The target was a DUF4304 domain-containing protein from Brachyspira.

Target sequence: MKLIEVKNNILLVLDKFAKENQFKIVKKDFAIKKNTKEYICAFDFTYNYWQDEIHLFPFATIKINQIHNICKINGYDLNYTAFINLLFLEKYAKNKYDEDTRWKMQYNQKDRFKIFSLNDIDKAIDKTLNLIYKYRLNYIEKYSNIKSIDNLYNKNPFDYNPNCSGLNTHCIIGLISAKLSKNENYDKLEKIYSKIVEDNDFNDIDKVAFDKIKKYLKN

Starting minibinder: SDAGEAKARLQAIDTMFIIIYRNPDLSELFHQRMTEEQARELFDRFFEASRRGRGDLATLRRLAAEFE

Structure prediction before any mutation:
């Protein structure tokens, strides 16, 4: 089965949901997106081929415009403020981000849809709609604001956070969101994130970006 | 540090599975001809190679061959 056929079928069915909920289809991104003054949020898919099957990974993504603008000014190309695999949320609570949970998710292939036939597309669409209805409220609307992003990253600043791509991103978003939300622990968090950057041998680009952002936020 | 080690192991899990799922022979070996215990042992060996900058397809194929 061709990827373009899978994409077109999924987006066609999501069109009704998108119109009802003020999302727009963005074919080039394999997504439906909602753009507001303060944020851009989306439901999107990534994909891979395996044993003549197409494997689809359904995501919710959030970009908080103010956070991304601060990153851009300071030379850091931030992809998302937060993002998460919808199937991961459904099966593995966020408190299960240890190595064994990650292994089981990957080994058992429970974080993807397997598409071999048109019937598999129909099943993926049905499940995706259920996830989208559930996580529009419980993820998109919950986290499409600076205060919630501050809580998301700064409550447990040392923990691995599955809502971002890595430790460098956690430090950068954590610092920015703490400042913008006027987190009373900003000075403590700044010291924590500075130590994390020092202790984990970040590449030069990420170190420079973190330092520029830190200086920028002091003004 | 412990946090850096844990992050490196999570990244190595993701890297290994990307390689496995993009190569059907490895997918078949991994899921149909290995026990999960053997698959976890393969990962431990792959992780050690990854720490030395050899976390790639050629390394994974070499290590996997020892389980055939």
């Amino acid at each position: 089965m061709k990827l373009i056929e899978v994409k077109n079928n999924i987006l066609l069915v999501l069109d009704k949901f998108a119109k009802e909920n003020q999302f727009k289809i963005v074919k080039k991104d394999f997504a439906i997106k909602k753009n507001t003054k303060e944020y851009i949020c989306a439901f999107d898919f990534t994909y891979n081929y395996w044993q003549d099957e197409i494997h689809l990974f359904p995501f919710a993504t959030i970009k908080i415009n103010q956070i991304h603008n601060i990153c851009k000014i300071n030379g850091y190309d931030l992809n998302y403020t937060a993002f998460i695999n919808l199937l991961f949320l459904e099966k593995y609570a966020k408190n299960k981000y240890d190595e064994d949970t990650r292994w089981k998710m990957q080994y058992n292939q429970k974080d993807r849809f397997k598409i071999f036939s048109l019937n598999d597309i129909d099943k993926a669409i049905d499940k995706t709609l259920n996830l989208i209805y559930k996580y529009r409220l419980n993820y998109i609307e919950k986290y499409s604001n600076i205060k919630s992003i501050d809580n998301l990253y700064n409550k447990n600043p040392f923990d691995y956070n599955p809502n971002c791509s890595g430790l460098n991103t956690h430090c950068i978003i954590g610092l920015i969101s703490a400042k913008l939300s006027k987190n009373e622990n900003y000075d403590k968090l700044e010291k924590i994130y500075s130590k994390i950057v020092e202790d984990n041998d970040f590449n030069d680009i990420d170190k420079v970006a973190f330092d520029k952002i830190k200086k920028y936020l002091k003004n | 540090s412990d946090a850096g080690e844990a992050k490196a192991r999570l990244q190595a899990i993701d890297t290994m599975f990307i390689i496995i799922y993009r190569n059907p022979d490895l997918s078949e070996l991994f899921h149909q001809r290995m026990t999960e215990e053997q698959a976890r042992e393969l990962f431990d060996r792959f992780f050690e190679a990854s720490r030395r900058g050899r976390g790639d397809l050629a390394t994974l194929r070499r290590l996997a061959a020892e389980f055939e």

All structures and binding outcomes below were computed, and none was measured.

## Trial 1

The changes Lys7→Ala and Leu10→Ile (helix 1) and Arg51→Gln (helix 3) were together a likely improvement, and became the running best. Ala7 rested on target Tyr160, whereas lysine had met Leu167, and Ile10 still packed against target Glu99, Arg102 and Tyr160. Binder position 51 had no stable contact before or after. The binder also shifted, leaving the source of the gain unclear.

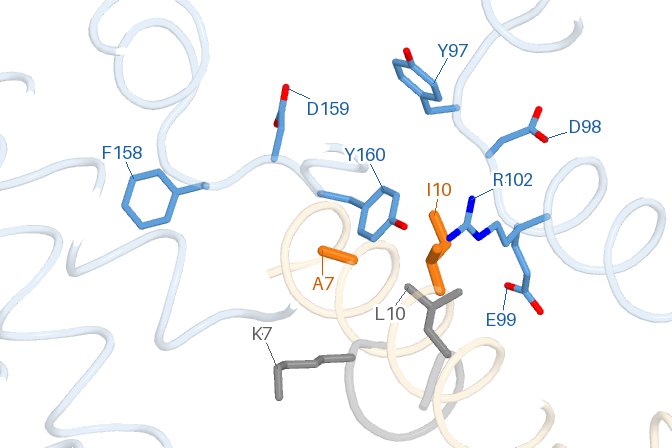
Leu10→Ile and Lys7→Ala near target Glu99, Arg102 and Tyr160, with old side chains gray, new ones orange and target residues blue. In every panel, a dashed line is a polar contact in that particular model; the description keeps to bonds found in a majority of the models.

## Trial 2

For binding to the target, His31→Tyr (helix 2) was predicted to be highly beneficial, and it was kept. Tyrosine retained histidine's packing on target Trp50 and Tyr107, added Gln109 and hydrogen-bonded to the Gln106 backbone. Its longer, hydroxyl-tipped ring probably suited this mixed aromatic and polar surface.

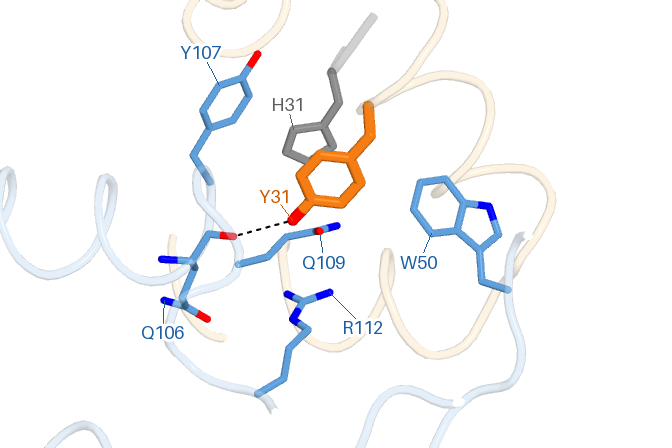
His31→Tyr with target Trp50, Gln106, Tyr107 and Gln109.

## Trial 3

When Arg9→Ala (helix 1) was introduced, predicted binding weakened sharply, so arginine stayed. Alanine still touched target Glu99 but could not form arginine's salt bridge. Binder Arg40 paired with Glu99 instead, apparently without compensating.

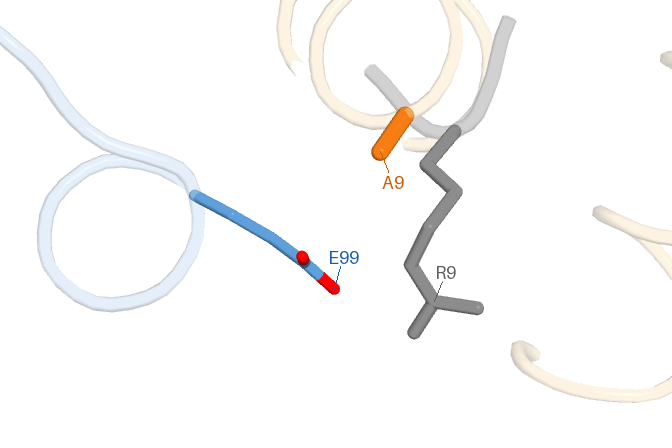
Arg9→Ala beside target Glu99.

## Trial 4

Met16→Phe (helix 1) was likely a setback and was dropped. Both side chains lay against target Trp103, while binder Gln32 lost its packing on target Trp50. Flexible methionine may have fitted the indole better than a rigid ring did.

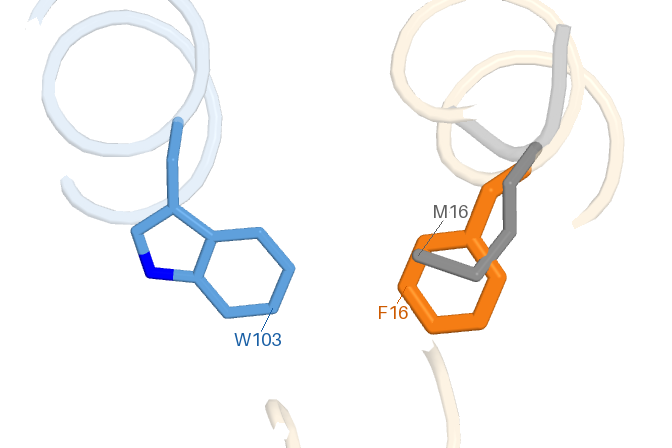
Met16→Phe beside target Trp103.

## Trial 5

Ile10→Leu (helix 1) with Ala39→Ser (helix 3) was predicted to be highly detrimental, and neither was kept. Leucine lacked a contact that Ile10 made with target Asp98 in the running best. Serine stayed on target Trp103 and added a hydrogen bond to Tyr107, but binder Asp14 and Tyr31 lost theirs to target Gln106. Either change could have been responsible.

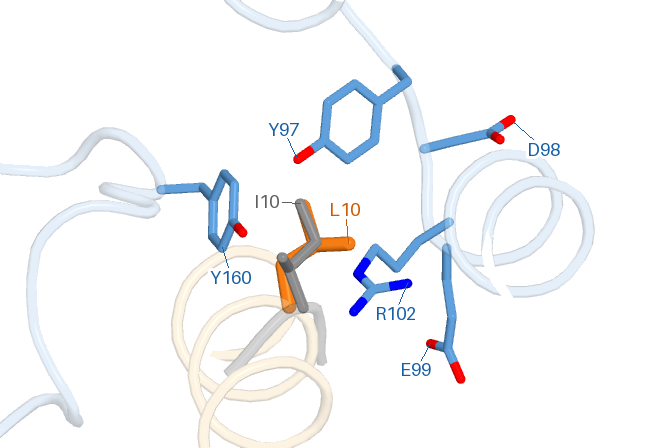
Ile10→Leu with target Asp98, Glu99, Arg102 and Tyr160.

## Trial 6

With Glu28→Ala (helix 2), binding was expected to weaken, and the running best stood. Glutamate had only grazed target Trp50 and Gln51, and alanine made no lasting contact. Such marginal contacts did not explain the loss.

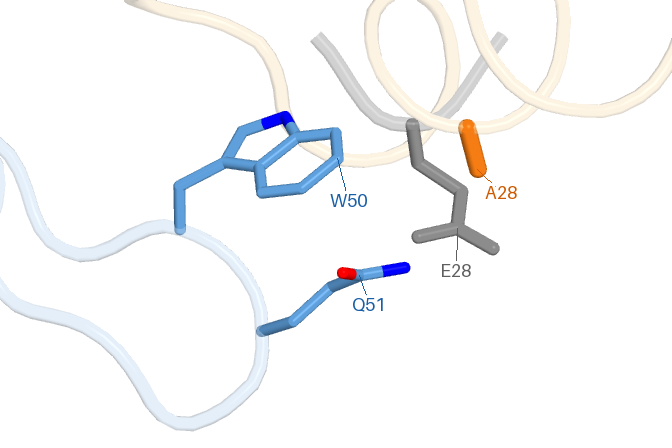
Glu28→Ala near target Trp50 and Gln51.

## Trial 7

Gln11→Tyr with Tyr21→Asp (both helix 1) was likely an improvement, and the pair was carried forward. Gln11 had touched target Gly166 and Leu167, hydrogen-bonding to the latter's backbone. Tyr11 spread further, over Tyr160, Cys164 and Ser165, and hydrogen-bonded to His170 and the Asn161 backbone instead. Asp21 preserved contacts with target Asn48 and Phe57 and added a salt bridge to Arg112. Both broader packing and charge pairing may have helped.

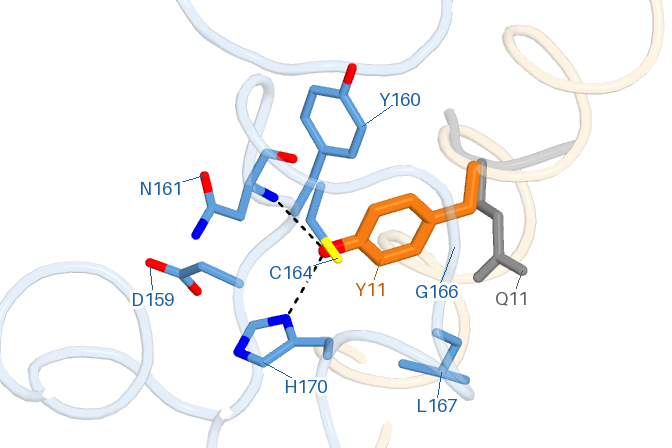
Gln11→Tyr with target Tyr160, Asn161, Cys164, Gly166, Leu167 and His170.

## Trial 8

Asp14→Gln (helix 1) with Gln51→Thr (helix 3) was predicted to be neutral and was not adopted. Gln14 replaced the salt bridge to target Arg102 with a hydrogen bond, kept the bond to Tyr160, and traded Gln106 for the Cys164 backbone. Thr51 packed on target Phe202, whereas glutamine had brushed Asn200 and Asp201. Gains and losses may have cancelled.

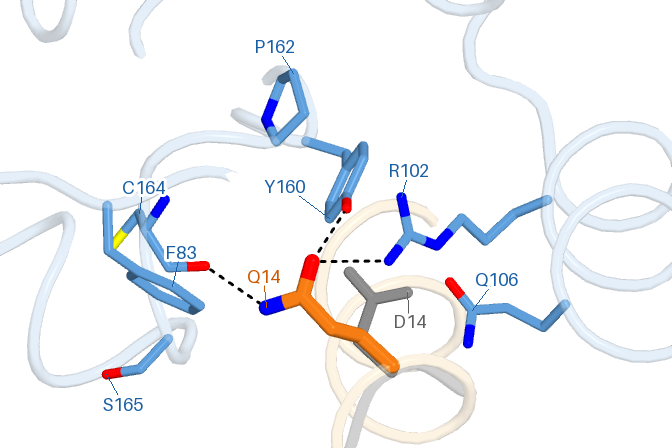
Asp14→Gln with target Arg102, Gln106, Tyr160 and Cys164.

## Trial 9

When Arg22→Tyr (helix 1) was introduced, modelled binding stayed about the same, so the running best remained. Arginine had only skimmed target Thr46 and Asn48. Tyrosine hydrogen-bonded to Thr46 and packed on Phe57, perhaps offset by binder Pro24 losing contact with target Tyr49.

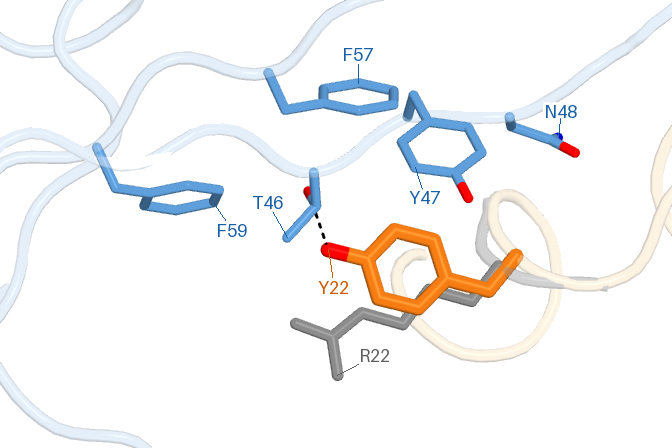
Arg22→Tyr with target Thr46, Asn48 and Phe57.

## Trial 10

Tyr31→Asn (helix 2) was likely a major setback and was discarded. Asparagine kept contact with target Trp50 but lost tyrosine's packing on Tyr107 and Gln109 and its hydrogen bond to Arg112. Together with the earlier histidine result, this suggested that the site needed a large ring with a far-reaching polar group.

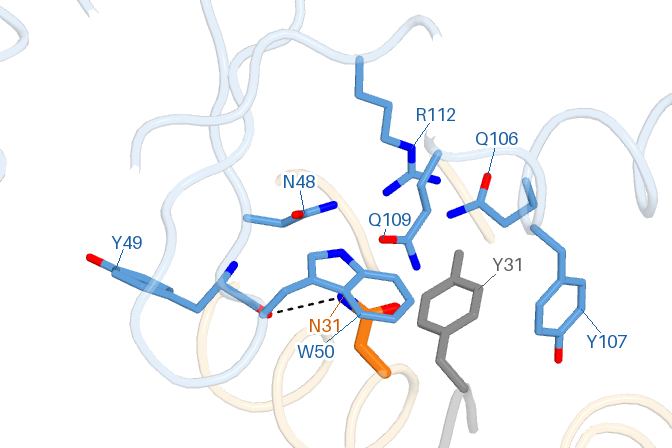
Tyr31→Asn with target Trp50, Tyr107, Gln109 and Arg112.

## Trial 11

For binding, Phe17→Pro (helix 1) was computed to be highly detrimental, and phenylalanine was retained. Its ring had lain against target Trp103, Gln106 and Tyr107, of which proline reached only Gln106. Lacking a backbone NH, proline may also have distorted the helix, since binder Asp14, Met16 and Asp21 all lost interactions.

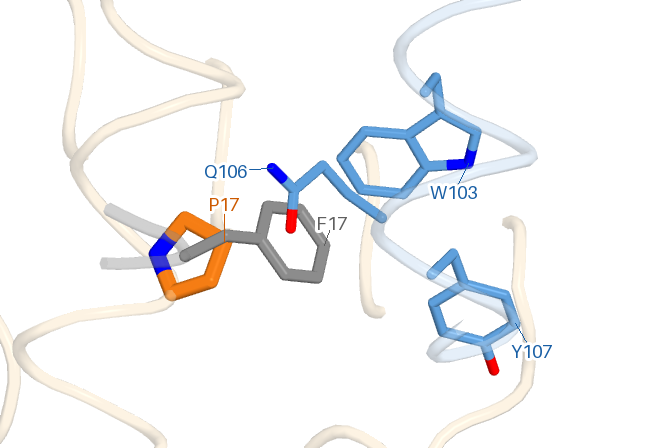
Phe17→Pro with target Trp103, Gln106 and Tyr107.

## Trial 12

With Arg22→Gln (helix 1), binding was expected to improve, and this design became the running best. Like arginine, glutamine only grazed target Thr46 and Asn48, so local contacts did not explain the gain. Far away, the backbone of binder Ser1 gained a hydrogen bond to target Asp199.

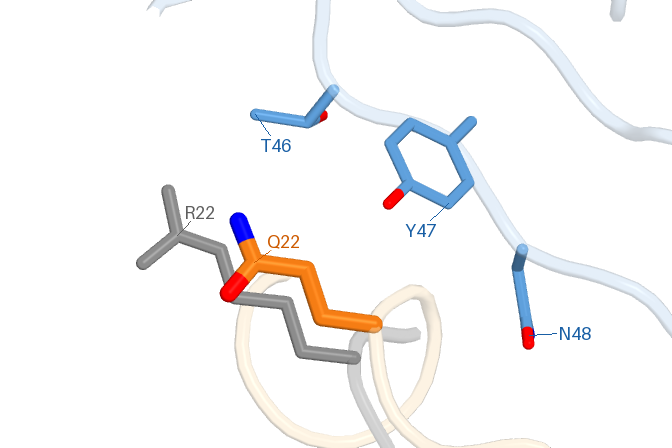
Arg22→Gln near target Thr46 and Asn48.

## Trial 13

Ile20→Leu (helix 1), Phe30→Leu and Gln32→Lys (both helix 2) were together a likely setback, and none was kept. Binder position 20 remained marginal, brushing target Trp50 instead of Asn48. Leu30 held target Tyr107 but lost Trp103, while Lys32 gave up packing on target Trp50 and a hydrogen bond to target Gln51. Either loss could have contributed.

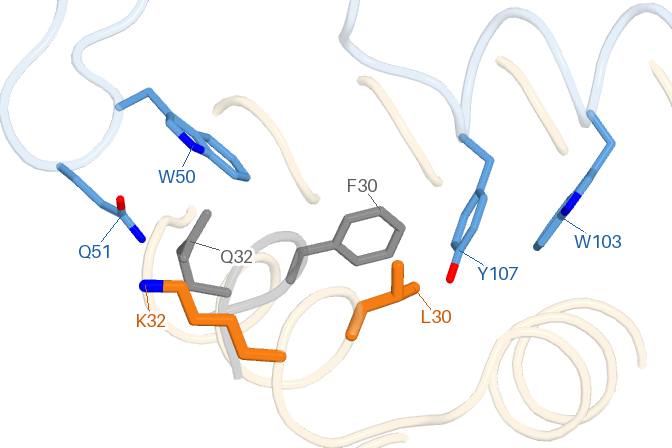
Phe30→Leu and Gln32→Lys with target Trp50, Gln51, Trp103 and Tyr107.

## Trial 14

The combination of Glu28→Asp (helix 2), Ala39→Val and Gln51→Arg (both helix 3) was predicted to be detrimental and was set aside. Binder positions 28 and 51 stayed peripheral. Valine packed on target Trp103 as alanine had, while binder Asp14 lost its hydrogen bond to target Gln106. The branched side chain may have crowded the interface, although its effect was not isolated.

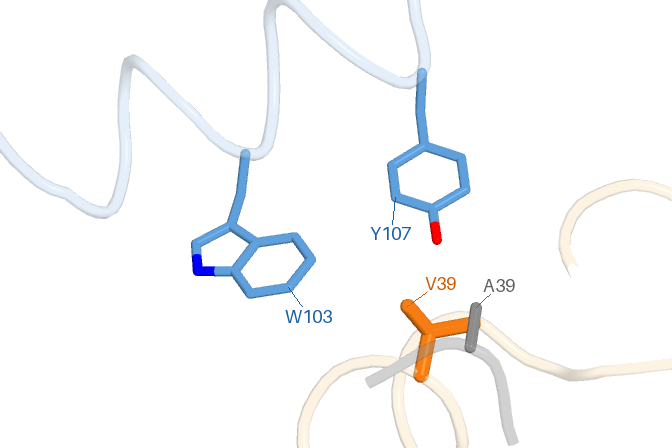
Ala39→Val beside target Trp103 and Tyr107.

## Trial 15

When Phe17→Leu (helix 1), Pro24→Leu (helix 2) and Phe43→Met (helix 3) were introduced, predicted binding fell steeply, and all were rejected. Leu17 lost target Tyr107, Leu24 moved from target Asn48 and Tyr49 to Trp50, and Met43 remained on target Trp103. Binder Asp21 also came close to the like-charged target Asp111. Lost aromatic packing and repulsion were both plausible causes.

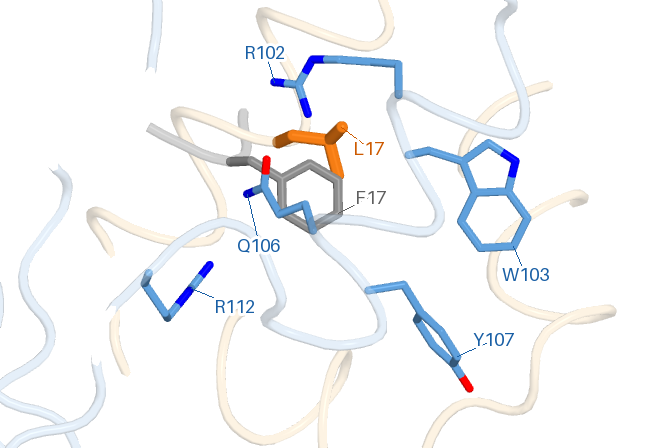
Phe17→Leu with target Trp103, Gln106 and Tyr107.

## Trial 16

Ala39→Met (helix 3) was likely a major setback, so alanine stayed. Methionine reached target Tyr107 as well as Trp103, but binder Ser1, Arg9 and Asp14 lost interactions. Every larger residue tried here came in a poorer design, suggesting that alanine let the helices seat closely on the target.

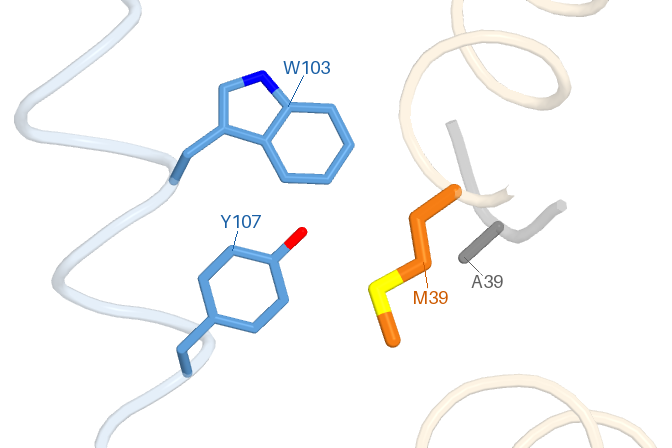
Ala39→Met beside target Trp103 and Tyr107.

## What the predictions favored

The best design came from trial 12 and was predicted to bind far better than the start. It carried Lys7→Ala, Leu10→Ile, Gln11→Tyr, Tyr21→Asp, Arg22→Gln, His31→Tyr and Arg51→Gln.

Final sequence: SDAGEAAARIYAIDTMFIIIDQNPDLSELFYQRMTEEQARELFDRFFEASQRGRGDLATLRRLAAEFE

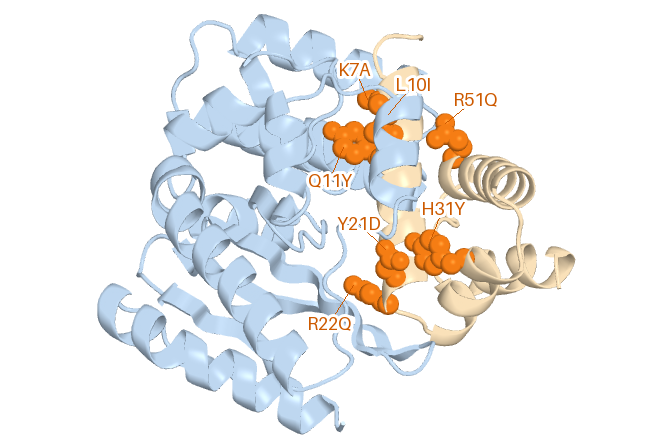
The final complex, with the target pale blue, the binder pale orange and side chains that differ from the start as orange spheres.

The predictions favored a hydrophobic cradle for target Trp103 and Tyr107, built from aromatic binder residues Phe17, Phe30 and Phe43, flexible Met16 and small Ala39. Binder Tyr31 covered target Trp50, Tyr107 and Gln109 and gave the largest gain traceable to a single change. Binder Ile10 and Tyr11 packed around target Tyr160, although neither was tested alone.

Complementary charges bordered this core, with binder Arg9 pairing with target Glu99, Asp14 with Arg102, Asp21 with Arg112, and Arg40 with Asp100. Of these, only Arg9 was tested singly. At the binder's edge, the predictions preferred Gln22 and Glu28 for reasons the contacts left open.

They disfavored removing the charge at binder position 9, shrinking the rings at 17 or 31, placing proline at 17 or phenylalanine at 16, and enlarging 39, even when that added a local contact.